Nanobody substitutions against Mini-ribonuclease 3

The target was Mini-ribonuclease 3 from Ruminococcus, possibly a single domain of it: MEPLTQAQARQYSPMALAFLGDSVYEVMVREYLLRQANQPAAKLHDQKVQLVCAAFQAAAAERLLPHLTEDEAGVYKRGRNANNTVPRHTSAQDYHRATGLESLFGYLHLTGAGERLEELFEIVMHTGETPAEE

The starting nanobody, numbered sequentially along the chain like the target, was: QVQLVESGGGLVQAEGSLRLSCLVSGDIFSLALLGWYRQAPGKQREFVARIFDNGKTNYADSVRGRFTISKDNSKKTLYLQMGSLQPEDTAVYYCRLLFRGSYWGQGTQVTVSS

Here is the predicted structure of the unmutated complex.
């Protein structure tokens, strides 16, 4: 499918962008885990849950902020500030930040910014406090 | 404007060693994610190694144990120490800086002969 312009992609609501971005982000996490080691699917699923939860995404979003362009920061902030219903047992702050991250990923996907998605995903997965030993 | 200049490439025999350097202009060196990539003839550019602002590193499986990435913030220089070189390591090596976008050097040729 042909990429949208930035103006076209911004016409979508932040929650619509996050709807798409949830899947974009999860595909990237799943491929990342698959490439690390050949493991049983149950183990891959357990690891994936830890990397797609709101708390993890919120922490990653905070590390991303200094790396975002003005355009990207705007998309993130609109998603973070979107009025939504926070799931039970989830920090409202974490959920809003996670929504901002997903909105940004959805936006970048719609505009065909695959290399940029990979750049940001590098920061998400390699936050500088990862004991990826052994 | 951020500029990256690689050096240290050349011709080396198999099992030999080389050290690549990347001099970076600009104030964001210590804040950035820095890395090395390579492109062999007829292949896509591939990841080699990266180093984060906190000093944590990652390596491609094909170079783990043979290559070491490091940096010197005071000299704004990124390094790649390459040991146990094999002909398969022959490529143009690129330095990369990621902060609010990616900046790439022009590349330095590494050729490993049998």
């Amino acid at each position: 499918m042909e990429p949208l312009t930035q103006a076209q992609a911004r016409q979508y609501s932040p929650m619509a962008l996050a709807f798409l971005g949830d899947s974009v982000y999860e595909v990237m996490v799943r491929e990342y885990l698959l490439r690390q080691a050949n493991q049983p699917a149950a183990k891959l699923h357990d690891q994936k849950v830890q990397l797609v939860c709101a708390a993890f995404q919120a922490a990653a979003a905070e590390r991303l902020l200094p790396h975002l362009t003005e355009d990207e920061a705007g998309v993130y902030k609109r998603g973070r500030n979107a009025n939504n219903t926070v799931p039970r047992h989830t920090s409202a702050q974490d959920y809003h930040r996670a929504t901002g991250l997903e909105s940004l990923f959805g936006y970048l996907h719609l505009t065909g910014a695959g290399e940029r998605l990979e750049e940001l995903f590098e920061i998400v997965m390699h936050t500088g406090e990862t004991p990826a030993e052994e | 404007q951020v500029q990256l200049v690689e050096s240290g490439g050349g011709l080396v025999q198999a099992e030999g060693s080389l050290r690549l350097s990347c001099l970076v202009s600009g104030d964001i060196f210590s804040l950035a994610l820095l890395g090395w990539y390579r492109q062999a003839p007829g292949k896509q550019r591939e990841f080699v190694a990266r180093i984060f602002d906190n000093g944590k590193t990652n390596y491609a499986d094909s170079v783990r144990g043979r290559f070491t990435i490091s940096k010197d913030n005071s000299k704004k220089t990124l390094y790649l120490q390459m040991g146990s070189l094999q002909p398969e390591d022959t490529a143009v090596y690129y330095c990369r800086l990621l902060f609010r976008g990616s900046y790439w050097g022009q590349g330095t040729q590494v050729t490993v002969s049998s």

All complexes were modeled, and every binding outcome is a prediction drawn from them rather than a measurement.

The first variant made the substitution R50→A in the binder's CDR2, and computed binding went down. R50 had formed a salt bridge with the target's helical residue E122 and had rested against both E122 and H126. Alanine offers neither the charge nor the reach, which probably explains why no reliable complex emerged. The starting design remained the baseline for comparison.

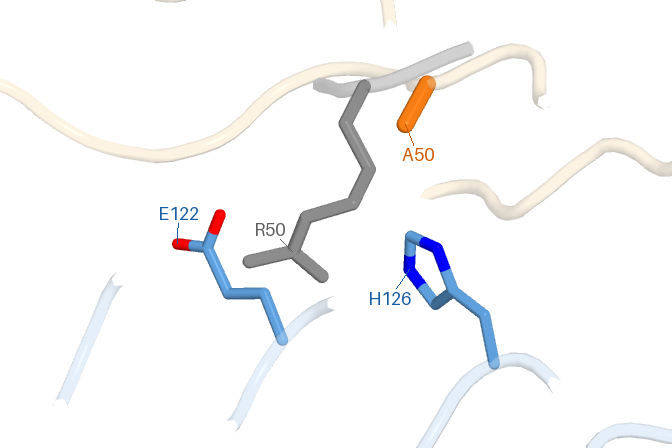
R50→A near the target's E122 and H126, with the old side chain gray, the new one orange and target residues blue. Here and below, any dashes link polar atoms that lie close in one sampled model; only those that persist from model to model count as bonds in the text.

R100→I, in CDR3, scored below the baseline. The arginine had hydrogen-bonded to the backbone of the target's P66 and lain against H67. The isoleucine variant could not be placed with confidence and was dropped. A short, branched, nonpolar side chain may suit this spot less well than a long, flexible, charged one.

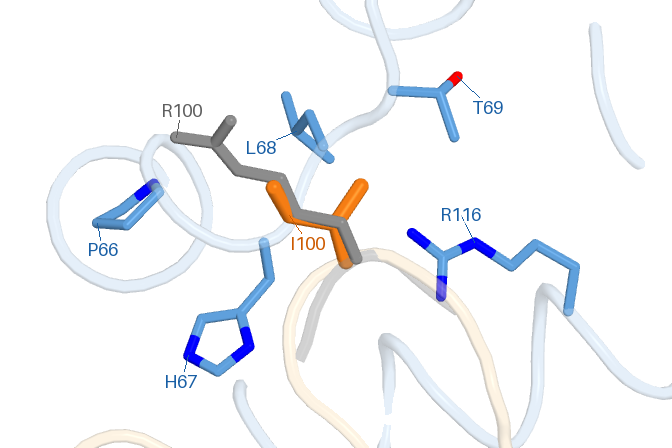
R100→I laid onto the earlier design's pose, near the target's P66, H67 and R116.

With S102→T, also in CDR3, the binder was predicted to bind more tightly. Serine and threonine both hydrogen-bonded to the target's E119, so that contact alone did not explain the gain. Threonine's extra methyl group restricts its conformations and may have held the hydroxyl more steadily against the carboxylate. This variant became the baseline.

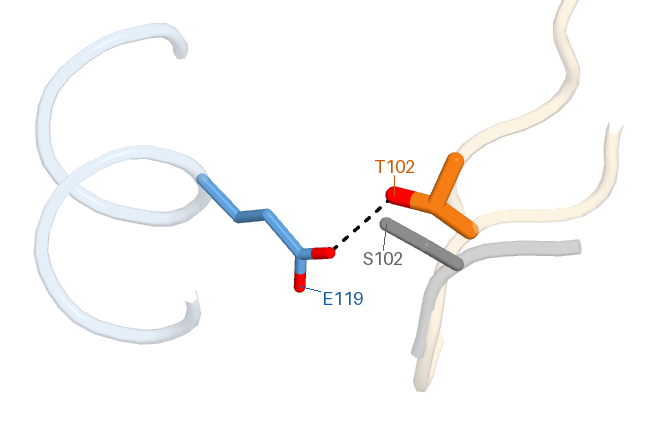
S102→T beside the target's E119.

R96→Y in CDR3 ranked far worse. In the baseline, R96 formed a salt bridge with the target's E122, the same glutamate that the binder's R50 engaged. Tyrosine put a bulky neutral ring in place of that charge, and the variant had no dependable pose. The lost ion pair was a likely cause, and R96 stayed.

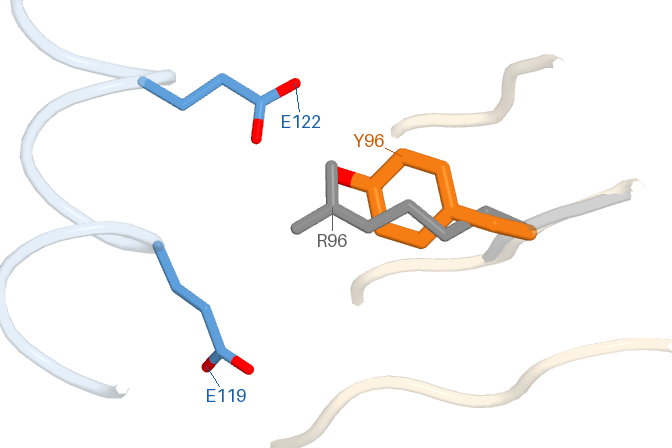
R96→Y laid onto the earlier design's pose, near the target's E119 and E122.

The CDR3 substitution R100→K was predicted to stabilize the complex. In this baseline, the arginine simply lay against the target's H67. Lysine touched both H67 and L68 and made a backbone-to-backbone hydrogen bond with H67, while the binder's neighboring F99 lost its own backbone bond to that histidine. Unlike isoleucine, lysine kept the flexibility and charge, and its slimmer tip may have let the loop settle more comfortably. K100 was carried forward.

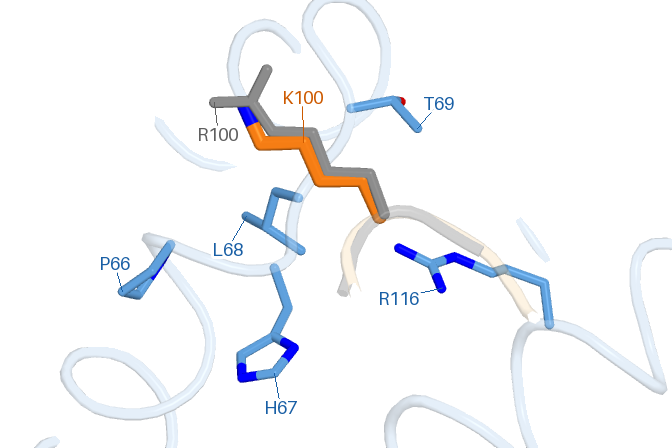
R100→K near the target's H67, L68 and R116.

G101→R, at the next CDR3 position, left computed binding about the same. Glycine had only grazed the target's R116 and E119, and arginine only grazed R116. The backbone of the binder's K100 gained a hydrogen bond to R116, but K100 gave up its backbone bond with H67 and its contact with L68. These changes may have canceled out, and the baseline kept its glycine.

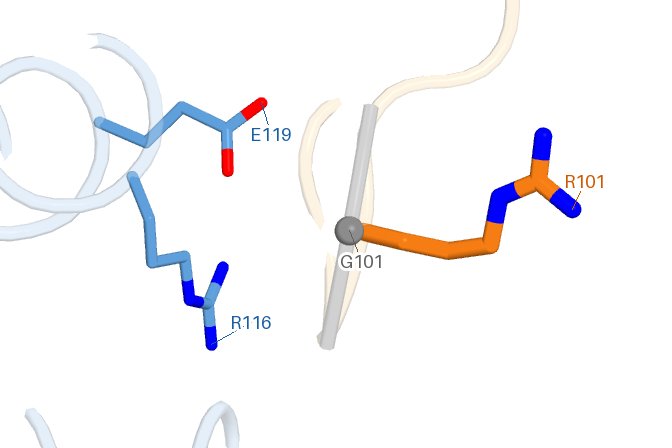
G101→R near the target's R116 and E119.

Computed binding went up with L33→V in CDR1. Leucine had pressed against the target's E122, whereas the shorter valine made only glancing contact with H67, E122 and I123. Elsewhere, the binder's F52 gained contact with the target's T127, and R50 lost a hydrogen bond to H126. The contacts gave no clear explanation, though less nonpolar bulk beside E122 may have eased crowding around its salt bridges. V33 joined the baseline.

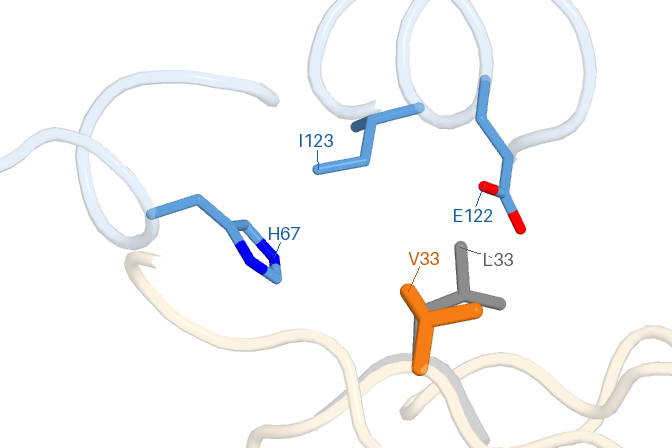
L33→V near the target's H67, E122 and I123.

R96→Y was tried again on this baseline, and it scored far below it. The arginine had still been paired with the target's E122, and the tyrosine variant again lacked a reliable pose. The intervening substitutions had evidently not made R96 dispensable, and it was retained.

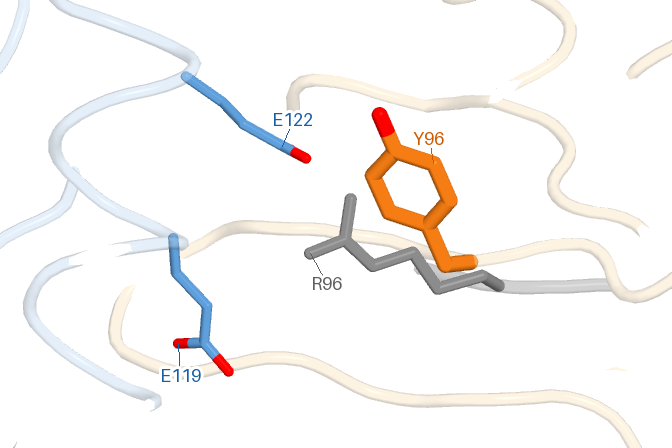
R96→Y near the target's E119 and E122.

R96→K was predicted to bind far more weakly. Lysine preserved the positive charge that had paired with the target's E122, yet no convincing complex was found, and the substitution was discarded. Arginine reaches farther, and its flat guanidinium group can donate hydrogen bonds to both oxygens of a carboxylate. Together with the tyrosine variants, this suggested that position 96 needed arginine's geometry as well as its charge.

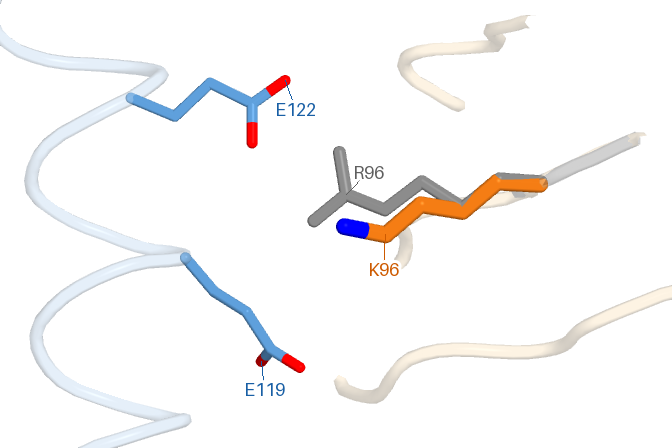
R96→K laid onto the earlier design's pose, near the target's E119 and E122.

For T102→I in CDR3, computed binding went down sharply. Isoleucine is branched like threonine but has no hydroxyl, so it could not keep the hydrogen bond to the target's E119. The model settled on no trustworthy pose, plausibly because a larger, nonpolar group now faced a charged one. T102 stayed.

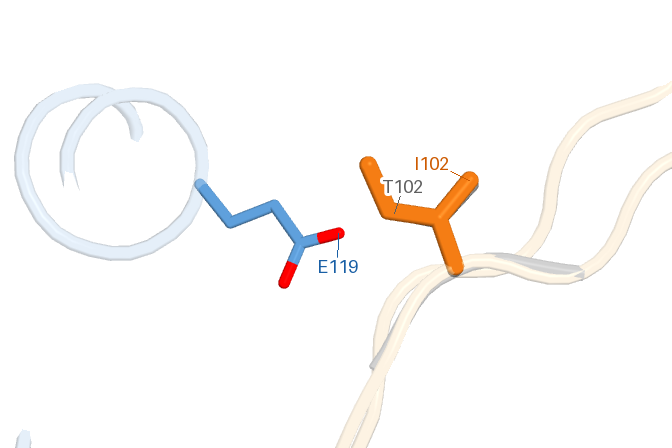
T102→I laid onto the earlier design's pose, near the target's E119.

T57→V in CDR2 ranked about level with the baseline. Threonine had no consistent target contact at this stage, and the similarly shaped valine merely brushed T130, A132 and E133 in the target's C-terminal tail. Removing this hydroxyl apparently mattered little, unlike at position 102, where it had a partner. The baseline was unchanged.

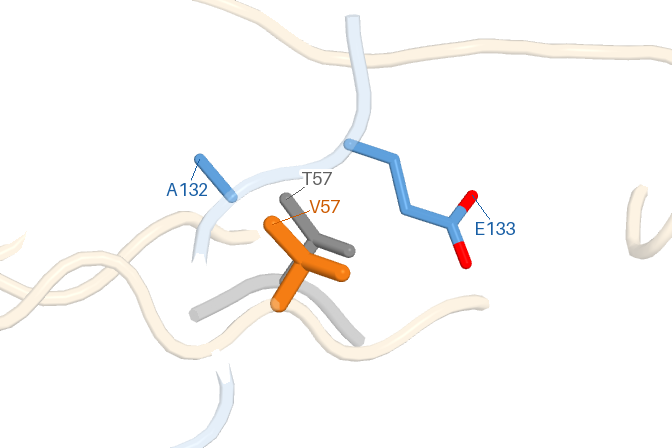
T57→V near the target's A132 and E133.

The next variant combined N54→D in CDR2 with G101→R in CDR3, and it ranked better. N54 had made no lasting target contact, but D54 hydrogen-bonded to the target's H126, as a carboxylate readily does with a histidine ring. R101, like the glycine before it, only skimmed R116 and E119.

The pose also shifted. The binder's N58 gained a hydrogen bond to the backbone of the target's T127, and the backbone of K100 gained one to R116, while F52 lost contact with T127 and K100 with L68. Since G101→R had been neutral earlier, D54 was a plausible source of the gain, but it was never tested alone, and the baseline had changed in between. Both substitutions were carried forward.

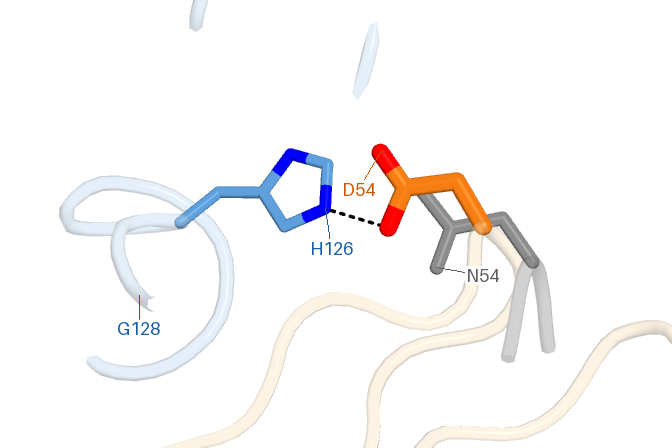
N54→D near the target's H126 and G128.

T102→R in CDR3 was predicted to destabilize the complex greatly. In place of threonine's hydrogen bond, arginine formed salt bridges with the target's E115 and E119 and lay against E119. Meanwhile, the binder's L98 lost contact with the target's I123, and V33 gained it. The long side chain may have disturbed the seating of CDR3 on the helix, so added salt bridges did not guarantee a better prediction. Threonine was kept.

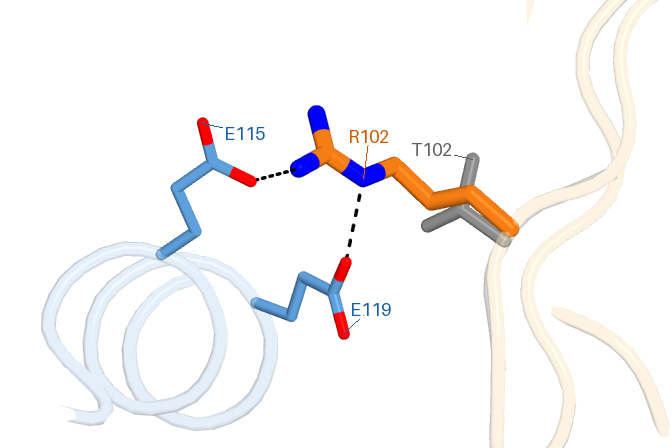
T102→R near the target's E115 and E119.

D53→L in CDR2 ranked far worse than the baseline. The aspartate had scarcely touched the target's H126, yet the leucine variant gave no credible pose and was set aside. So light a contact did not explain so large a loss. D53 may have supported the shape of the loop or contributed through its charge.

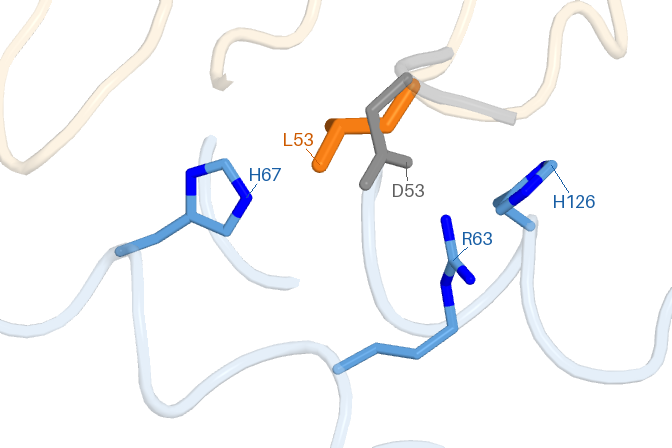
D53→L near the target's R63, H67 and H126.

With G55→L in CDR2, computed binding held roughly steady. Glycine had lightly touched the target's E129, T130 and P131, and leucine lightly touched only P131. There seemed to be room for the larger side chain but little for it to grip, and G55 remained.

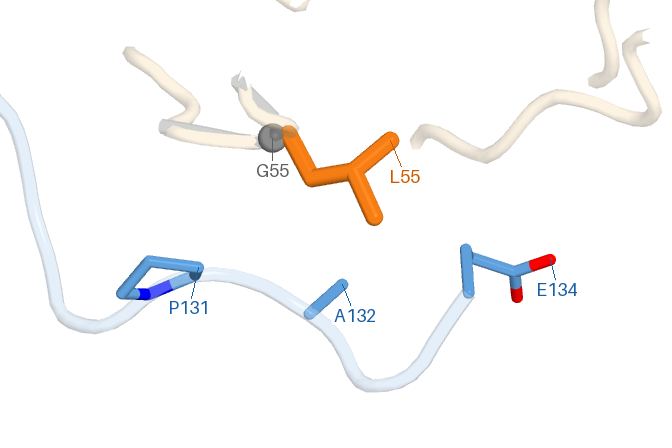
G55→L near the target's P131, A132 and E134.

L31→I in CDR1 scored about the same as the baseline. Both residues made only marginal contact with the target's H67. Moving the branch point of a side chain at the edge of the interface apparently changed little, and L31 was retained.

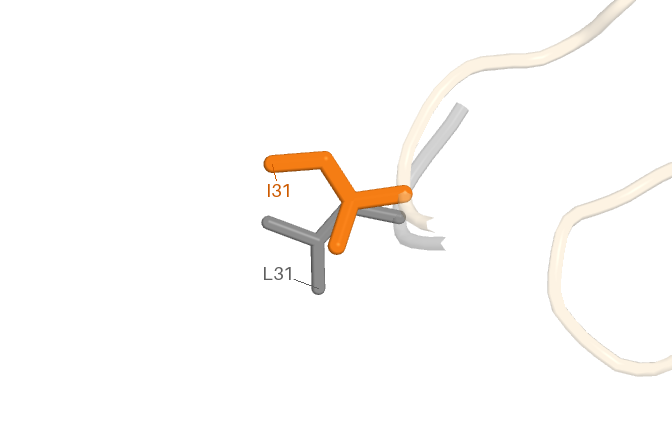
L31→I, with no target residue close enough to be drawn.

A variant pairing N58→D in CDR2 with F99→W in CDR3 was predicted to bind more weakly. N58 had hydrogen-bonded to the backbone of the target's T127, whereas D58 had no regular contact. Tryptophan rested on the target's P66 and H67 just as phenylalanine had. The binder's K56 gained contact with H126, and K100 bonded to the backbone of L68. Aspartate lacks asparagine's amide donor, which might explain the lost bond, but neither substitution was tested alone and the larger ring could also have contributed. Neither was kept.

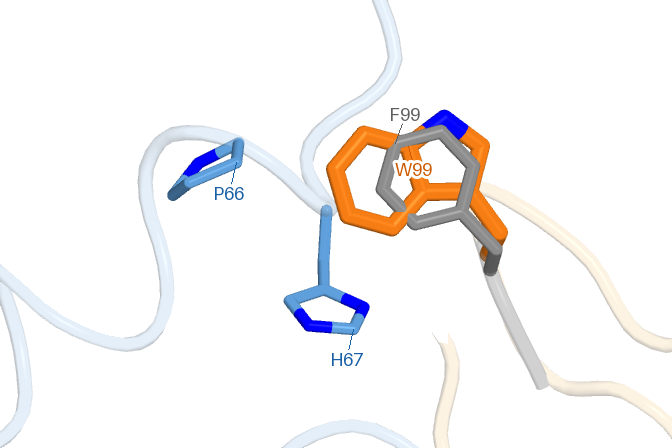
F99→W beside the target's P66 and H67.

G55→S in CDR2 together with F99→E in CDR3 scored far below the baseline. Serine lost glycine's faint contacts with the target's tail. Glutamate made a backbone hydrogen bond to the target's H67, but gave up the packing on P66 and H67 that the aromatic ring had provided. The pose moved, breaking the bonds from the binder's T57 and N58 to the backbone of E129 and T127, respectively. New contacts from the binder's V33 to I123, K56 to H126 and K100 to the backbone of L68 did not compensate. Because position 55 had tolerated leucine, losing the ring was the likelier cause, although the effects were not separated. Both substitutions were dropped.

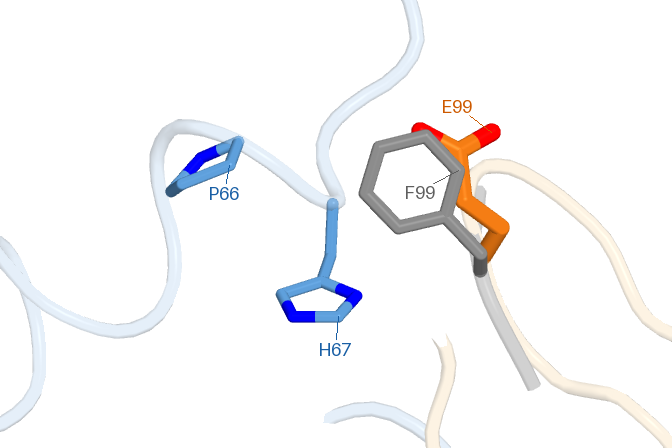
F99→E beside the target's P66 and H67.

The best design overall carried L33→V, N54→D, R100→K, G101→R and S102→T. It ranked far better than the starting nanobody, and its interface was predicted with confidence.

Its sequence was: QVQLVESGGGLVQAEGSLRLSCLVSGDIFSLAVLGWYRQAPGKQREFVARIFDDGKTNYADSVRGRFTISKDNSKKTLYLQMGSLQPEDTAVYYCRLLFKRTYWGQGTQVTVSS

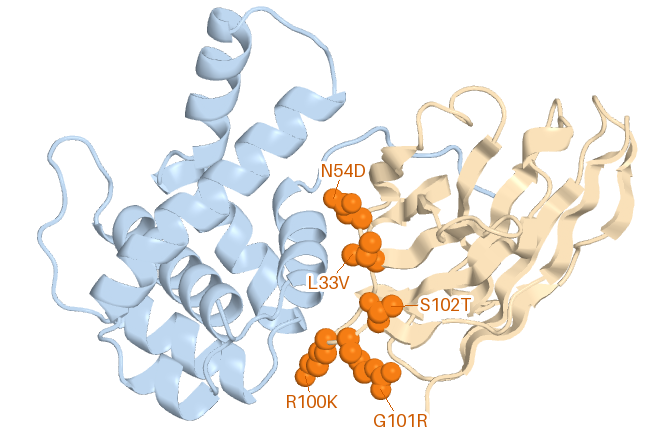
The whole final complex, with the target pale blue, the binder pale orange and side chains that differ from the start as orange spheres.

The predictions favored a binder anchored on the target's acidic helix. There, E122 was best served by arginines at binder positions 50 and 96, and E119 by a small hydroxyl side chain at 102, preferably threonine. The binder's L98 lay across E119 and I123, and valine was preferred to leucine at 33. At the target's P66 and H67, the favored arrangement was an aromatic ring at binder position 99 with lysine at 100.

Along the target's tail, the final model used the binder's F52 and D54 against H126, N58 and T57 for hydrogen bonds to the backbone, and I51 and T57 against P131. The framework residues R19 and Y79 met the target's E134. Most of these contacts were not tested individually, while binder positions 31, 55, 57 and 101 each tolerated a substitution with little predicted effect.

The predictions argued against shortening R50, replacing R96 even with lysine, putting a nonpolar or long side chain at 102, and introducing isoleucine at 100 or leucine at 53. Less certainly, they disfavored acidic residues at 58 and 99. Overall, they favored side chains that matched the target's glutamates in reach and shape over charge added for its own sake.